The target is a member of the bleomycin resistance protein family, from the bacterial candidate phyla. The site is a patch of beta strands and neighbouring loops, where hydrophobic side chains lie among polar and charged ones, and the binder is a 112-residue nanobody.

Target sequence: MTKLTGITTELMVDDMEKSIDFYREVLGFKIILSEPKSDPFFVILQNGKVDLMLYQRKQFAEEIPSFKKIPVGGSIALYIGVENITSFFDDIKSKVKIIQPLHKTGYGSVEFSCEDYNGYLLMFHEGN

Starting nanobody: EVQLVESGGGLVQAGGSLRLSCVASGITSGLDLAAWYRQPPGNERDWVATIYKTRTSYADSVKGRFTVSRDNAKNTLYLQMNSLEPEDTATYYCWDLVLGIWGQGTLVTVSS

Co-folded model of the target and the binder:
Amino acid sequence: MTKLTGITTELMVDDMEKSIDFYREVLGFKIILSEPKSDPFFVILQNGKVDLMLYQRKQFAEEIPSFKKIPVGGSIALYIGVENITSFFDDIKSKVKIIQPLHKTGYGSVEFSCEDYNGYLLMFHEGN
Amino acid sequence: EVQLVESGGGLVQAGGSLRLSCVASGITSGLDLAAWYRQPPGNERDWVATIYKTRTSYADSVKGRFTVSRDNAKNTLYLQMNSLEPEDTATYYCWDLVLGIWGQGTLVTVSS
């Protein structure tokens, strides 16, 4: 039986500059690849062990034509582990659209959620 | 079973060169989207270089001196390090972004 070996998230974006600004300025990500180096249509971002690829719609749709019609922000959620979630929430809550405020789940975690610039749901969690 | 193994580290005098290798084993294709990091003694890991397809990116501190490359047939990532300086002393790690795994590291010591 075939074994899957890993996954990396690639998000389609409409405004690359504003998308990069959100992840860098609000969530502390760093750019570790830009293509091209200025005015990129593709970037790889990293914060700790979390990697994200952002791909501008125009170029993404040239590879995958059905993406021309799909709105950004789709029916997905990124479930992201974070250290010191209460402090992190306090640092960013005024800078983002909060969807679920900081709360304890049934067993074992504290969570909150917000939207990124494109409407992708980011669900942050820290376990007990 | 899947692992990344770095090699090629050692002691070198300032101005010298080393080539590091990172071999992905236990998988038929790896290191397609990969990076080199380094951890200087007593410090956090710092990003060094990234490769994806034919694209490369470098930290400012190594630009022009280091070159990242990949041999798809050997499932191997390389870091060619030239004009080495004592500040380059660190344990060097490869990172596979798709697999989400680190190698064990290889120590590079640059003496003056």

Every structure and every effect on binding described here comes from computational prediction, not from measurement. Residues are numbered sequentially along each chain, without an antibody numbering scheme.

In the starting model, the binder's CDR2 loop lies against target Ile32, Leu33, Glu35 and Phe42. CDR1 reaches target Thr5 and Ile44, while CDR3 meets target Thr5, Gly6, Ile7 and Asp51. Both chains begin with a leucine at position 33, so the two need keeping apart. Each variant is made from, and compared with, the best design so far, called the incumbent.

## Variant 1: S57W

Problem: Is this binder improved by S57W in CDR2?

Solution: It appears not; predicted binding worsens. Binder Ser57 rests against target Leu33, and with tryptophan there the model cannot place the binder reliably. A large aromatic ring might seem a good partner for leucine, but the result suggests too little room for it. The starting design remains the incumbent.

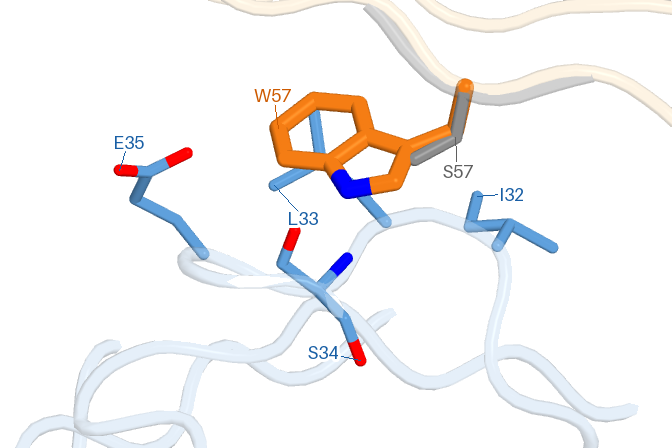
S57W, laid onto the earlier design's pose, with the old side chain in gray, the new one in orange, and target Ile32, Leu33, Ser34 and Glu35 in blue. Here and below, any dashes link polar atoms that lie close in one sampled model; the discussion ignores those that don't recur across predictions.

## Variant 2: S57Y

Problem: Is S57Y, at the same position, an upgrade?

Solution: No, a predicted downgrade. Tyrosine keeps a hydroxyl group, but carries it at the far end of a ring, well beyond where serine meets target Leu33. The variant's contacts are uncertain, so crowding is only an inference, though it agrees with the tryptophan result. Ser57 stays.

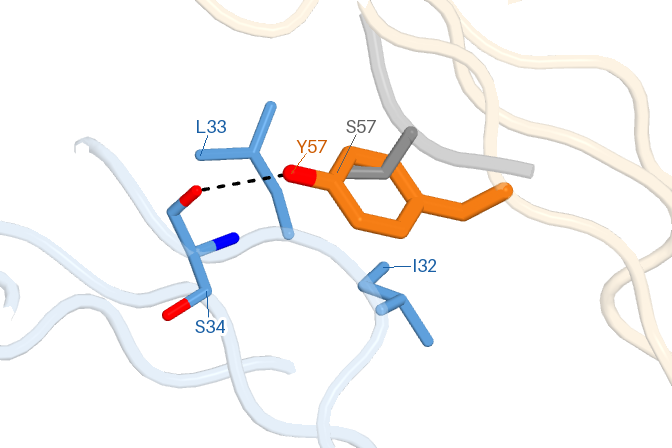
S57Y beside target Ile32, Leu33 and Ser34.

## Variant 3: L33K

Problem: Good or bad for binding: L33K in the binder's CDR1?

Solution: Bad, according to the prediction. Binder Leu33 makes a hydrophobic contact with target Ile44, while the lysine variant yields no dependable arrangement. Taking a charged group out of water to set it against isoleucine is costly, which may account for the decline. The substitution is dropped.

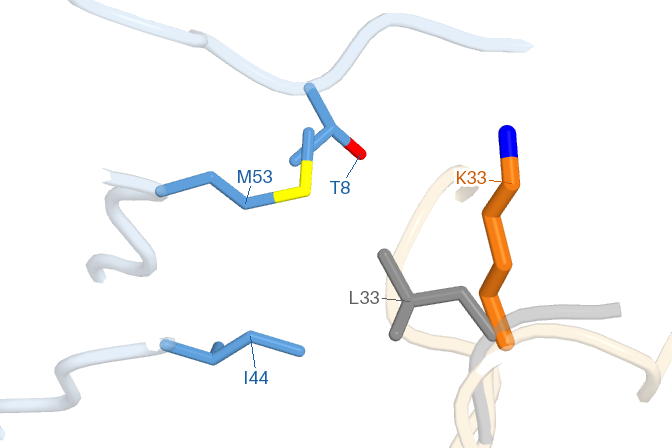
Binder L33K, laid onto the earlier design's pose, with target Thr8, Ile44 and Met53.

## Variant 4: Y52H

Problem: Would Y52H in CDR2 make the binder better?

Solution: Probably not; predicted binding looks about unchanged. Binder Tyr52 lies against target Phe42. Histidine is smaller and more polar, but it is also a flat aromatic ring and might serve a similar purpose. Its placement is too uncertain to confirm this, and the incumbent keeps Tyr52.

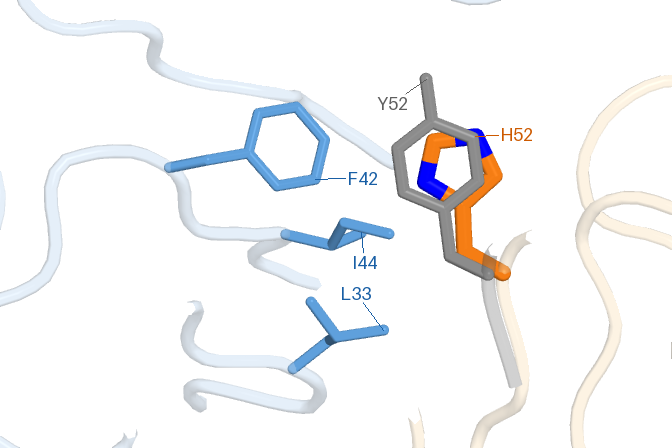
Y52H with target Leu33, Phe42 and Ile44.

## Variant 5: L33I/L97M

Problem: Is this binder improved by L33I/L97M, in CDR1 and CDR3?

Solution: It appears not; the prediction hardly moves. In the incumbent, binder Leu33 touches target Ile44 and binder Leu97 touches target Asp51. Both replacements are hydrophobic and similar in size to leucine, but neither can be located with confidence. They could each be neutral, or their effects could cancel. Neither is carried forward.

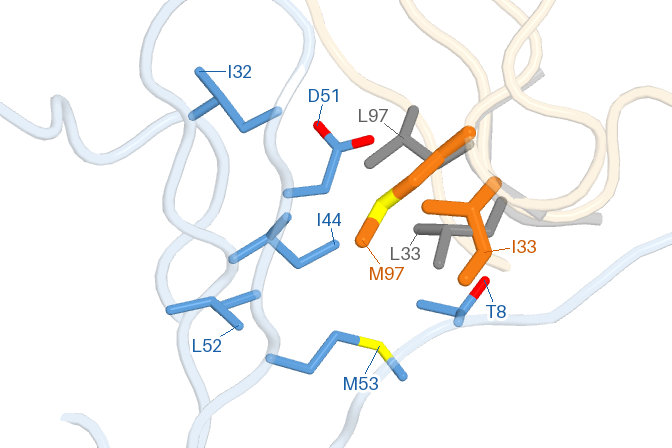
Binder L33I/L97M with target Thr8, Ile32, Ile44, Asp51, Leu52 and Met53.

## Variant 6: S57E

Problem: Is S57E in CDR2 an upgrade?

Solution: No, it is computed to be a downgrade. Glutamate might be expected to pair with nearby target Lys37, but no trustworthy structure emerges to support that. It replaces the small serine next to target Leu33 with a longer, charged side chain, and either property could be the difficulty. The incumbent is unchanged.

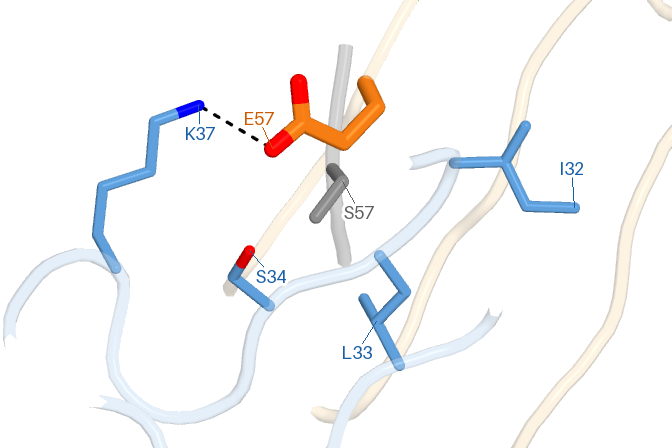
S57E near target Ile32, Leu33, Ser34 and Lys37.

## Variant 7: L99M

Problem: Good or bad for binding: L99M in CDR3?

Solution: Neither good nor bad, as modelled. Binder Leu99 sits against Thr5 in a target loop. Methionine could plausibly offer the threonine's methyl group a similar nonpolar surface, although its own contacts remain unresolved. Leu99 is retained.

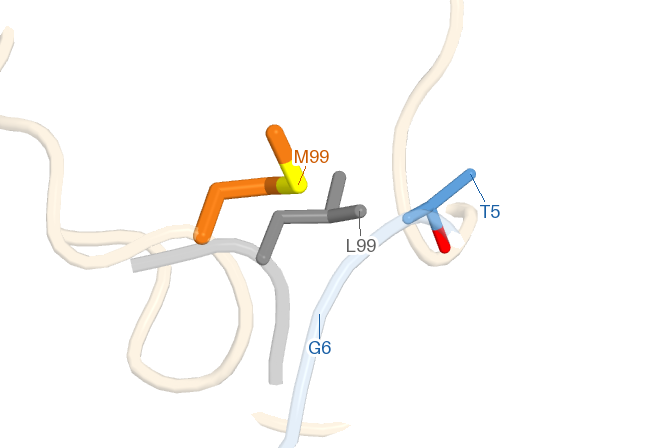
L99M beside target Thr5 and Gly6.

## Variant 8: R55M

Problem: Would R55M in CDR2 make the binder better?

Solution: Probably, yes; predicted binding improves. Binder Arg55 lies against target Glu35, but despite their opposite charges the model shows no salt bridge. Met55 keeps that contact and also reaches target Leu33 and Phe42. Nearby, binder Ser57 gains a hydrogen bond to the backbone of target Ser34.

A reasonable reading is that the flexible, nonpolar methionine suits the leucine and phenylalanine better than arginine does, letting CDR2 settle against the strand. Opposite charges side by side are not necessarily worth preserving. The R55M variant becomes the incumbent.

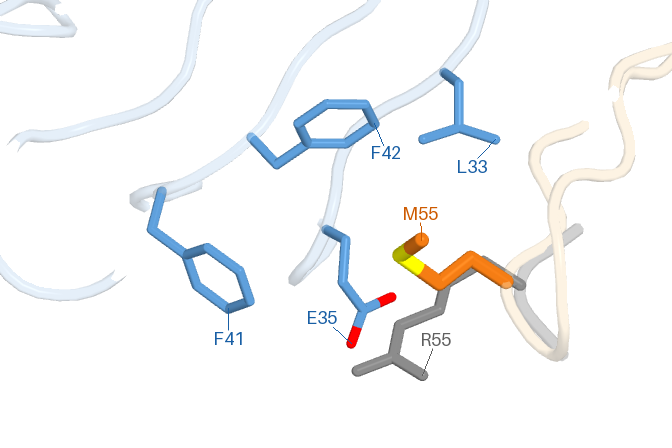
R55M with target Leu33, Glu35, Phe41 and Phe42.

## Variant 9: G100K

Problem: Is this binder improved by G100K in CDR3?

Solution: It appears so; the model favors it. Binder Gly100 has no side chain and makes no consistent contact with the target. Lys100 forms a salt bridge with target Asp51. The gain probably comes from putting a complementary charge at an unused position, where no existing contact has to be given up. G100K joins R55M in the incumbent.

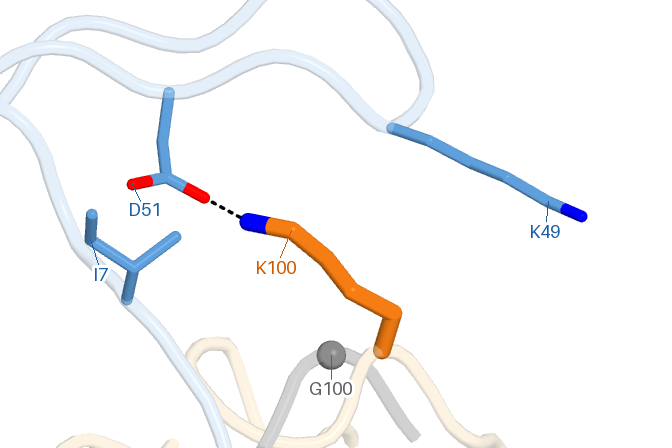
G100K with target Ile7, Lys49 and Asp51.

## Variant 10: L33P/V98N

Problem: Is L33P/V98N, in the binder's CDR1 and CDR3, an upgrade?

Solution: Yes, a predicted upgrade. Binder Pro33 keeps the contact that leucine makes with target Ile44 and adds target Met53. Binder Asn98 lies against target Gly6, as valine does, and also forms a hydrogen bond to target Thr8.

Proline offers a compact nonpolar ring to a hydrophobic patch and restricts the backbone, while asparagine's amide is a natural partner for threonine. Either or both could explain the gain, since neither is tested alone. Both enter the incumbent, alongside R55M and G100K.

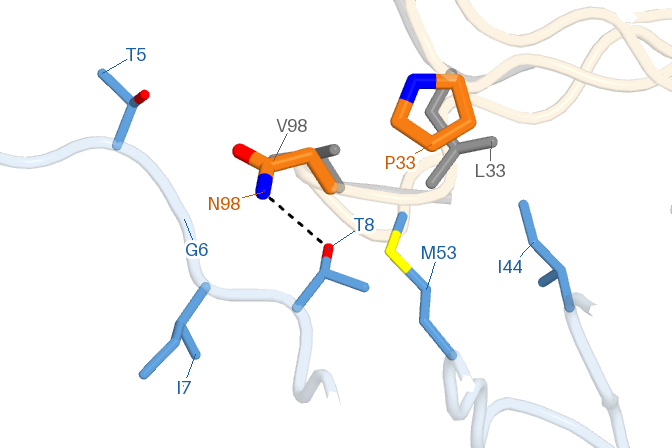
Binder L33P/V98N with target Thr5, Gly6, Ile7, Thr8, Ile44 and Met53.

## Variant 11: L97G

Problem: Good or bad for binding: L97G in CDR3?

Solution: Neither; computed binding is about the same. Binder Leu97 rests on target Asp51, whereas Gly97 only grazes target Thr8. The surrounding contacts rearrange. Binder Trp95 now meets target Ile32 and Asp51, and binder Asn98 trades its contacts with target Gly6 and Thr8 for a hydrogen bond to target Thr5. Binder Ile27 loses touch with that same Thr5.

Gains and losses seem to balance, so a level outcome can conceal a different interface. The incumbent keeps Leu97.

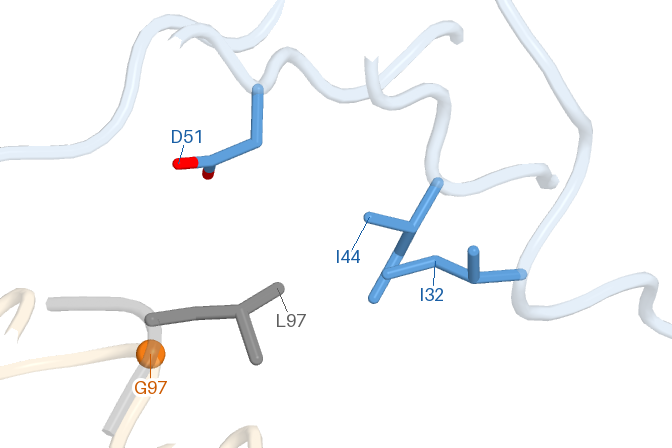
L97G with target Ile32, Ile44 and Asp51.

## Variant 12: T56I

Problem: Would T56I in CDR2 make the binder better?

Solution: Probably not; it looks much the same in the prediction. Binder Thr56 only brushes target Leu33. Ile56 forms a hydrogen bond to target Lys37, but through its backbone, which any hydrophobic benefit of the new side chain would not explain. Meanwhile, binder Thr50 loses its packing against target Ile32, and the two changes may offset each other. Thr56 stays.

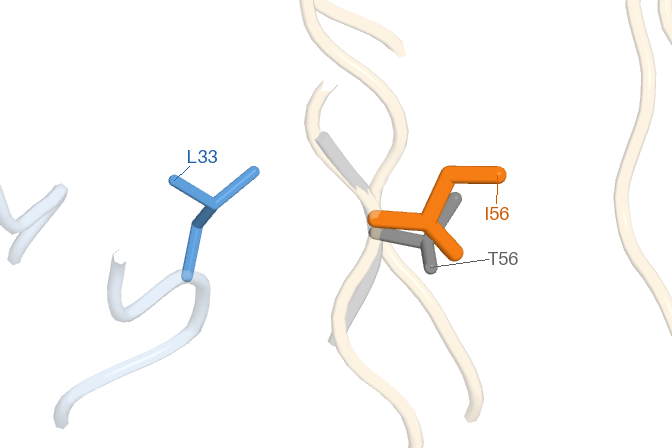
T56I beside target Leu33.

## Variant 13: S57I

Problem: Is this binder improved by S57I in CDR2?

Solution: It appears not; predicted binding worsens sharply. In this incumbent, binder Ser57 both touches target Leu33 and hydrogen-bonds to the backbone of target Ser34. With isoleucine, the model finds no convincing way to seat the binder. That side chain cannot form a hydrogen bond, and its branched bulk probably obstructs the close approach to the strand. The substitution is rejected.

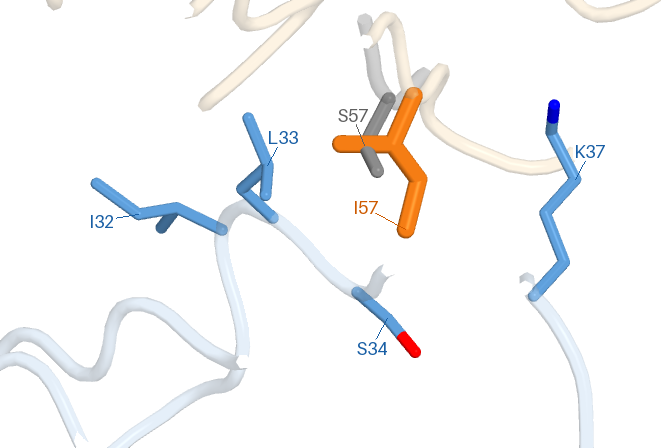
S57I with target Ile32, Leu33, Ser34 and Lys37.

## Variant 14: T56D/S57N

Problem: Is T56D/S57N in CDR2 an upgrade?

Solution: No, a modelled downgrade. Binder Asp56 skims target Leu33 as threonine does, and binder Asn57 keeps both the contact with target Leu33 and the hydrogen bond to the target's Ser34 backbone. The contacts therefore do not explain the result. Asparagine's extra size would fit the other results at position 57, but the new charge at 56 could also be responsible. Neither substitution is kept.

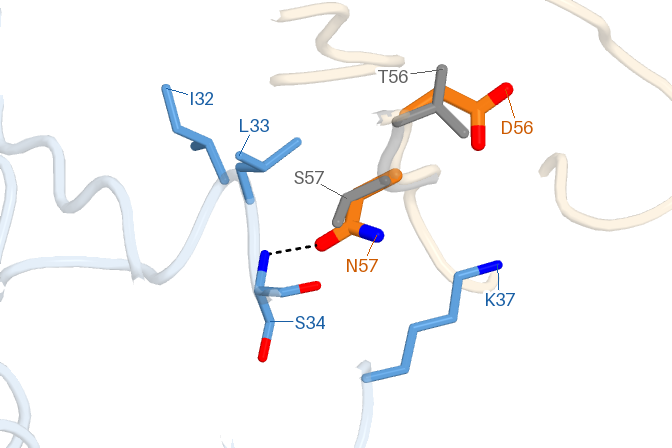
T56D/S57N with target Ile32, Leu33, Ser34 and Lys37.

## Variant 15: K100Y

Problem: Good or bad for binding: K100Y in CDR3?

Solution: Bad, by the model's estimate. Binder Tyr100 lies against target Asp51 and hydrogen-bonds to it, but the salt bridge made by Lys100 is gone. Since lysine also outperforms glycine here, the likely lesson is that this aspartate is better served by a positive charge than by a neutral donor with added packing. Lys100 remains.

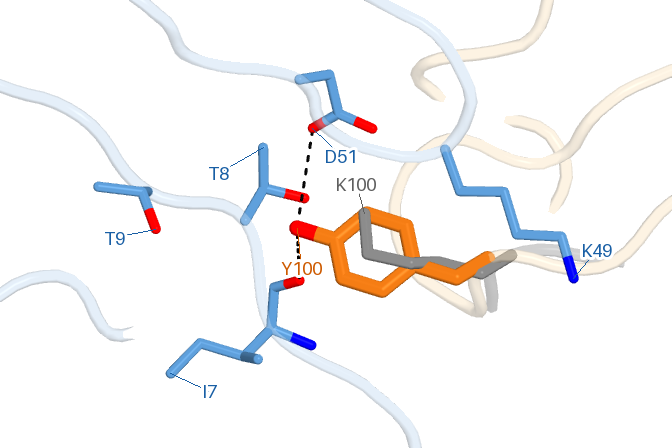
K100Y with target Ile7, Thr8, Thr9, Lys49 and Asp51.

## Variant 16: Y52R

Problem: Would Y52R in CDR2 make the binder better?

Solution: Probably not; predicted binding looks far worse. In the incumbent, binder Tyr52 nestles among target Leu33, Phe42, Ile44 and Met53, while the arginine variant has no reliable placement. Arginine removes the aromatic ring and would bring a charge into this hydrophobic cluster, which plausibly explains the large loss. Histidine, tolerated in the starting design, keeps a ring and is mostly uncharged. Tyr52 stays.

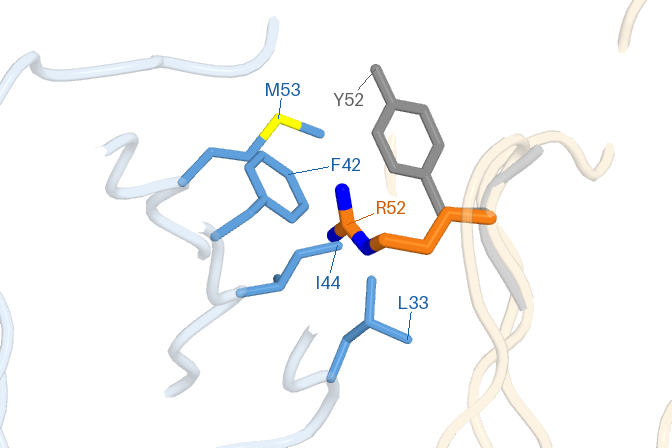
Y52R, laid onto the earlier design's pose, with target Leu33, Phe42, Ile44 and Met53.

## The resulting design

The best design overall carries L33P/R55M/V98N/G100K. It is predicted to bind far better than the starting nanobody, and its interface is modelled with confidence.

Final nanobody: EVQLVESGGGLVQAGGSLRLSCVASGITSGLDPAAWYRQPPGNERDWVATIYKTMTSYADSVKGRFTVSRDNAKNTLYLQMNSLEPEDTATYYCWDLNLKIWGQGTLVTVSS

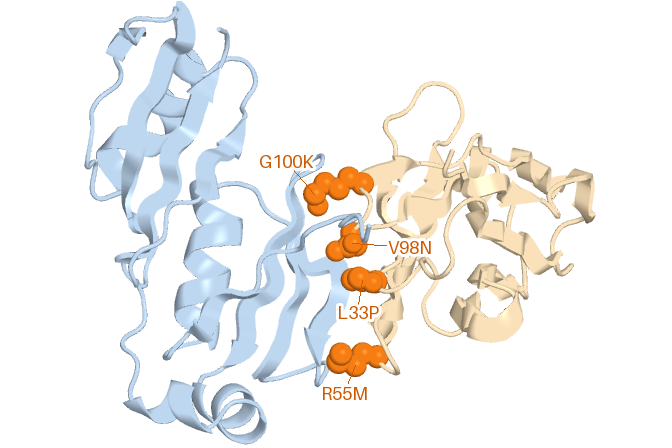
The whole final complex, with the target in pale blue, the binder in pale orange and the side chains that differ from the start as orange spheres.

The predictions favor a binder that covers the target's hydrophobic Leu33, Phe42, Ile44 and Met53 with uncharged side chains: an aromatic ring at binder position 52, methionine at 55 and a nonpolar residue at 33. Proline's support at 33 comes only together with binder Asn98, which hydrogen-bonds to target Thr8. Along the target's strand, small hydroxyl-bearing residues, binder Thr50 and Ser57, hydrogen-bond to the backbone of target Ile32 and Ser34. Opposite target Asp51, the favored partner is a positively charged lysine at binder position 100.

Framework residues Tyr37 and Trp47 of the binder meet target Gln46 and Ile32, although their importance is untested. Binder positions 56, 97 and 99 each accept a substitution with little predicted effect. The predictions argue against a positive charge at binder position 33 or 52, against giving up the charge at 100 and, most consistently, against enlarging Ser57.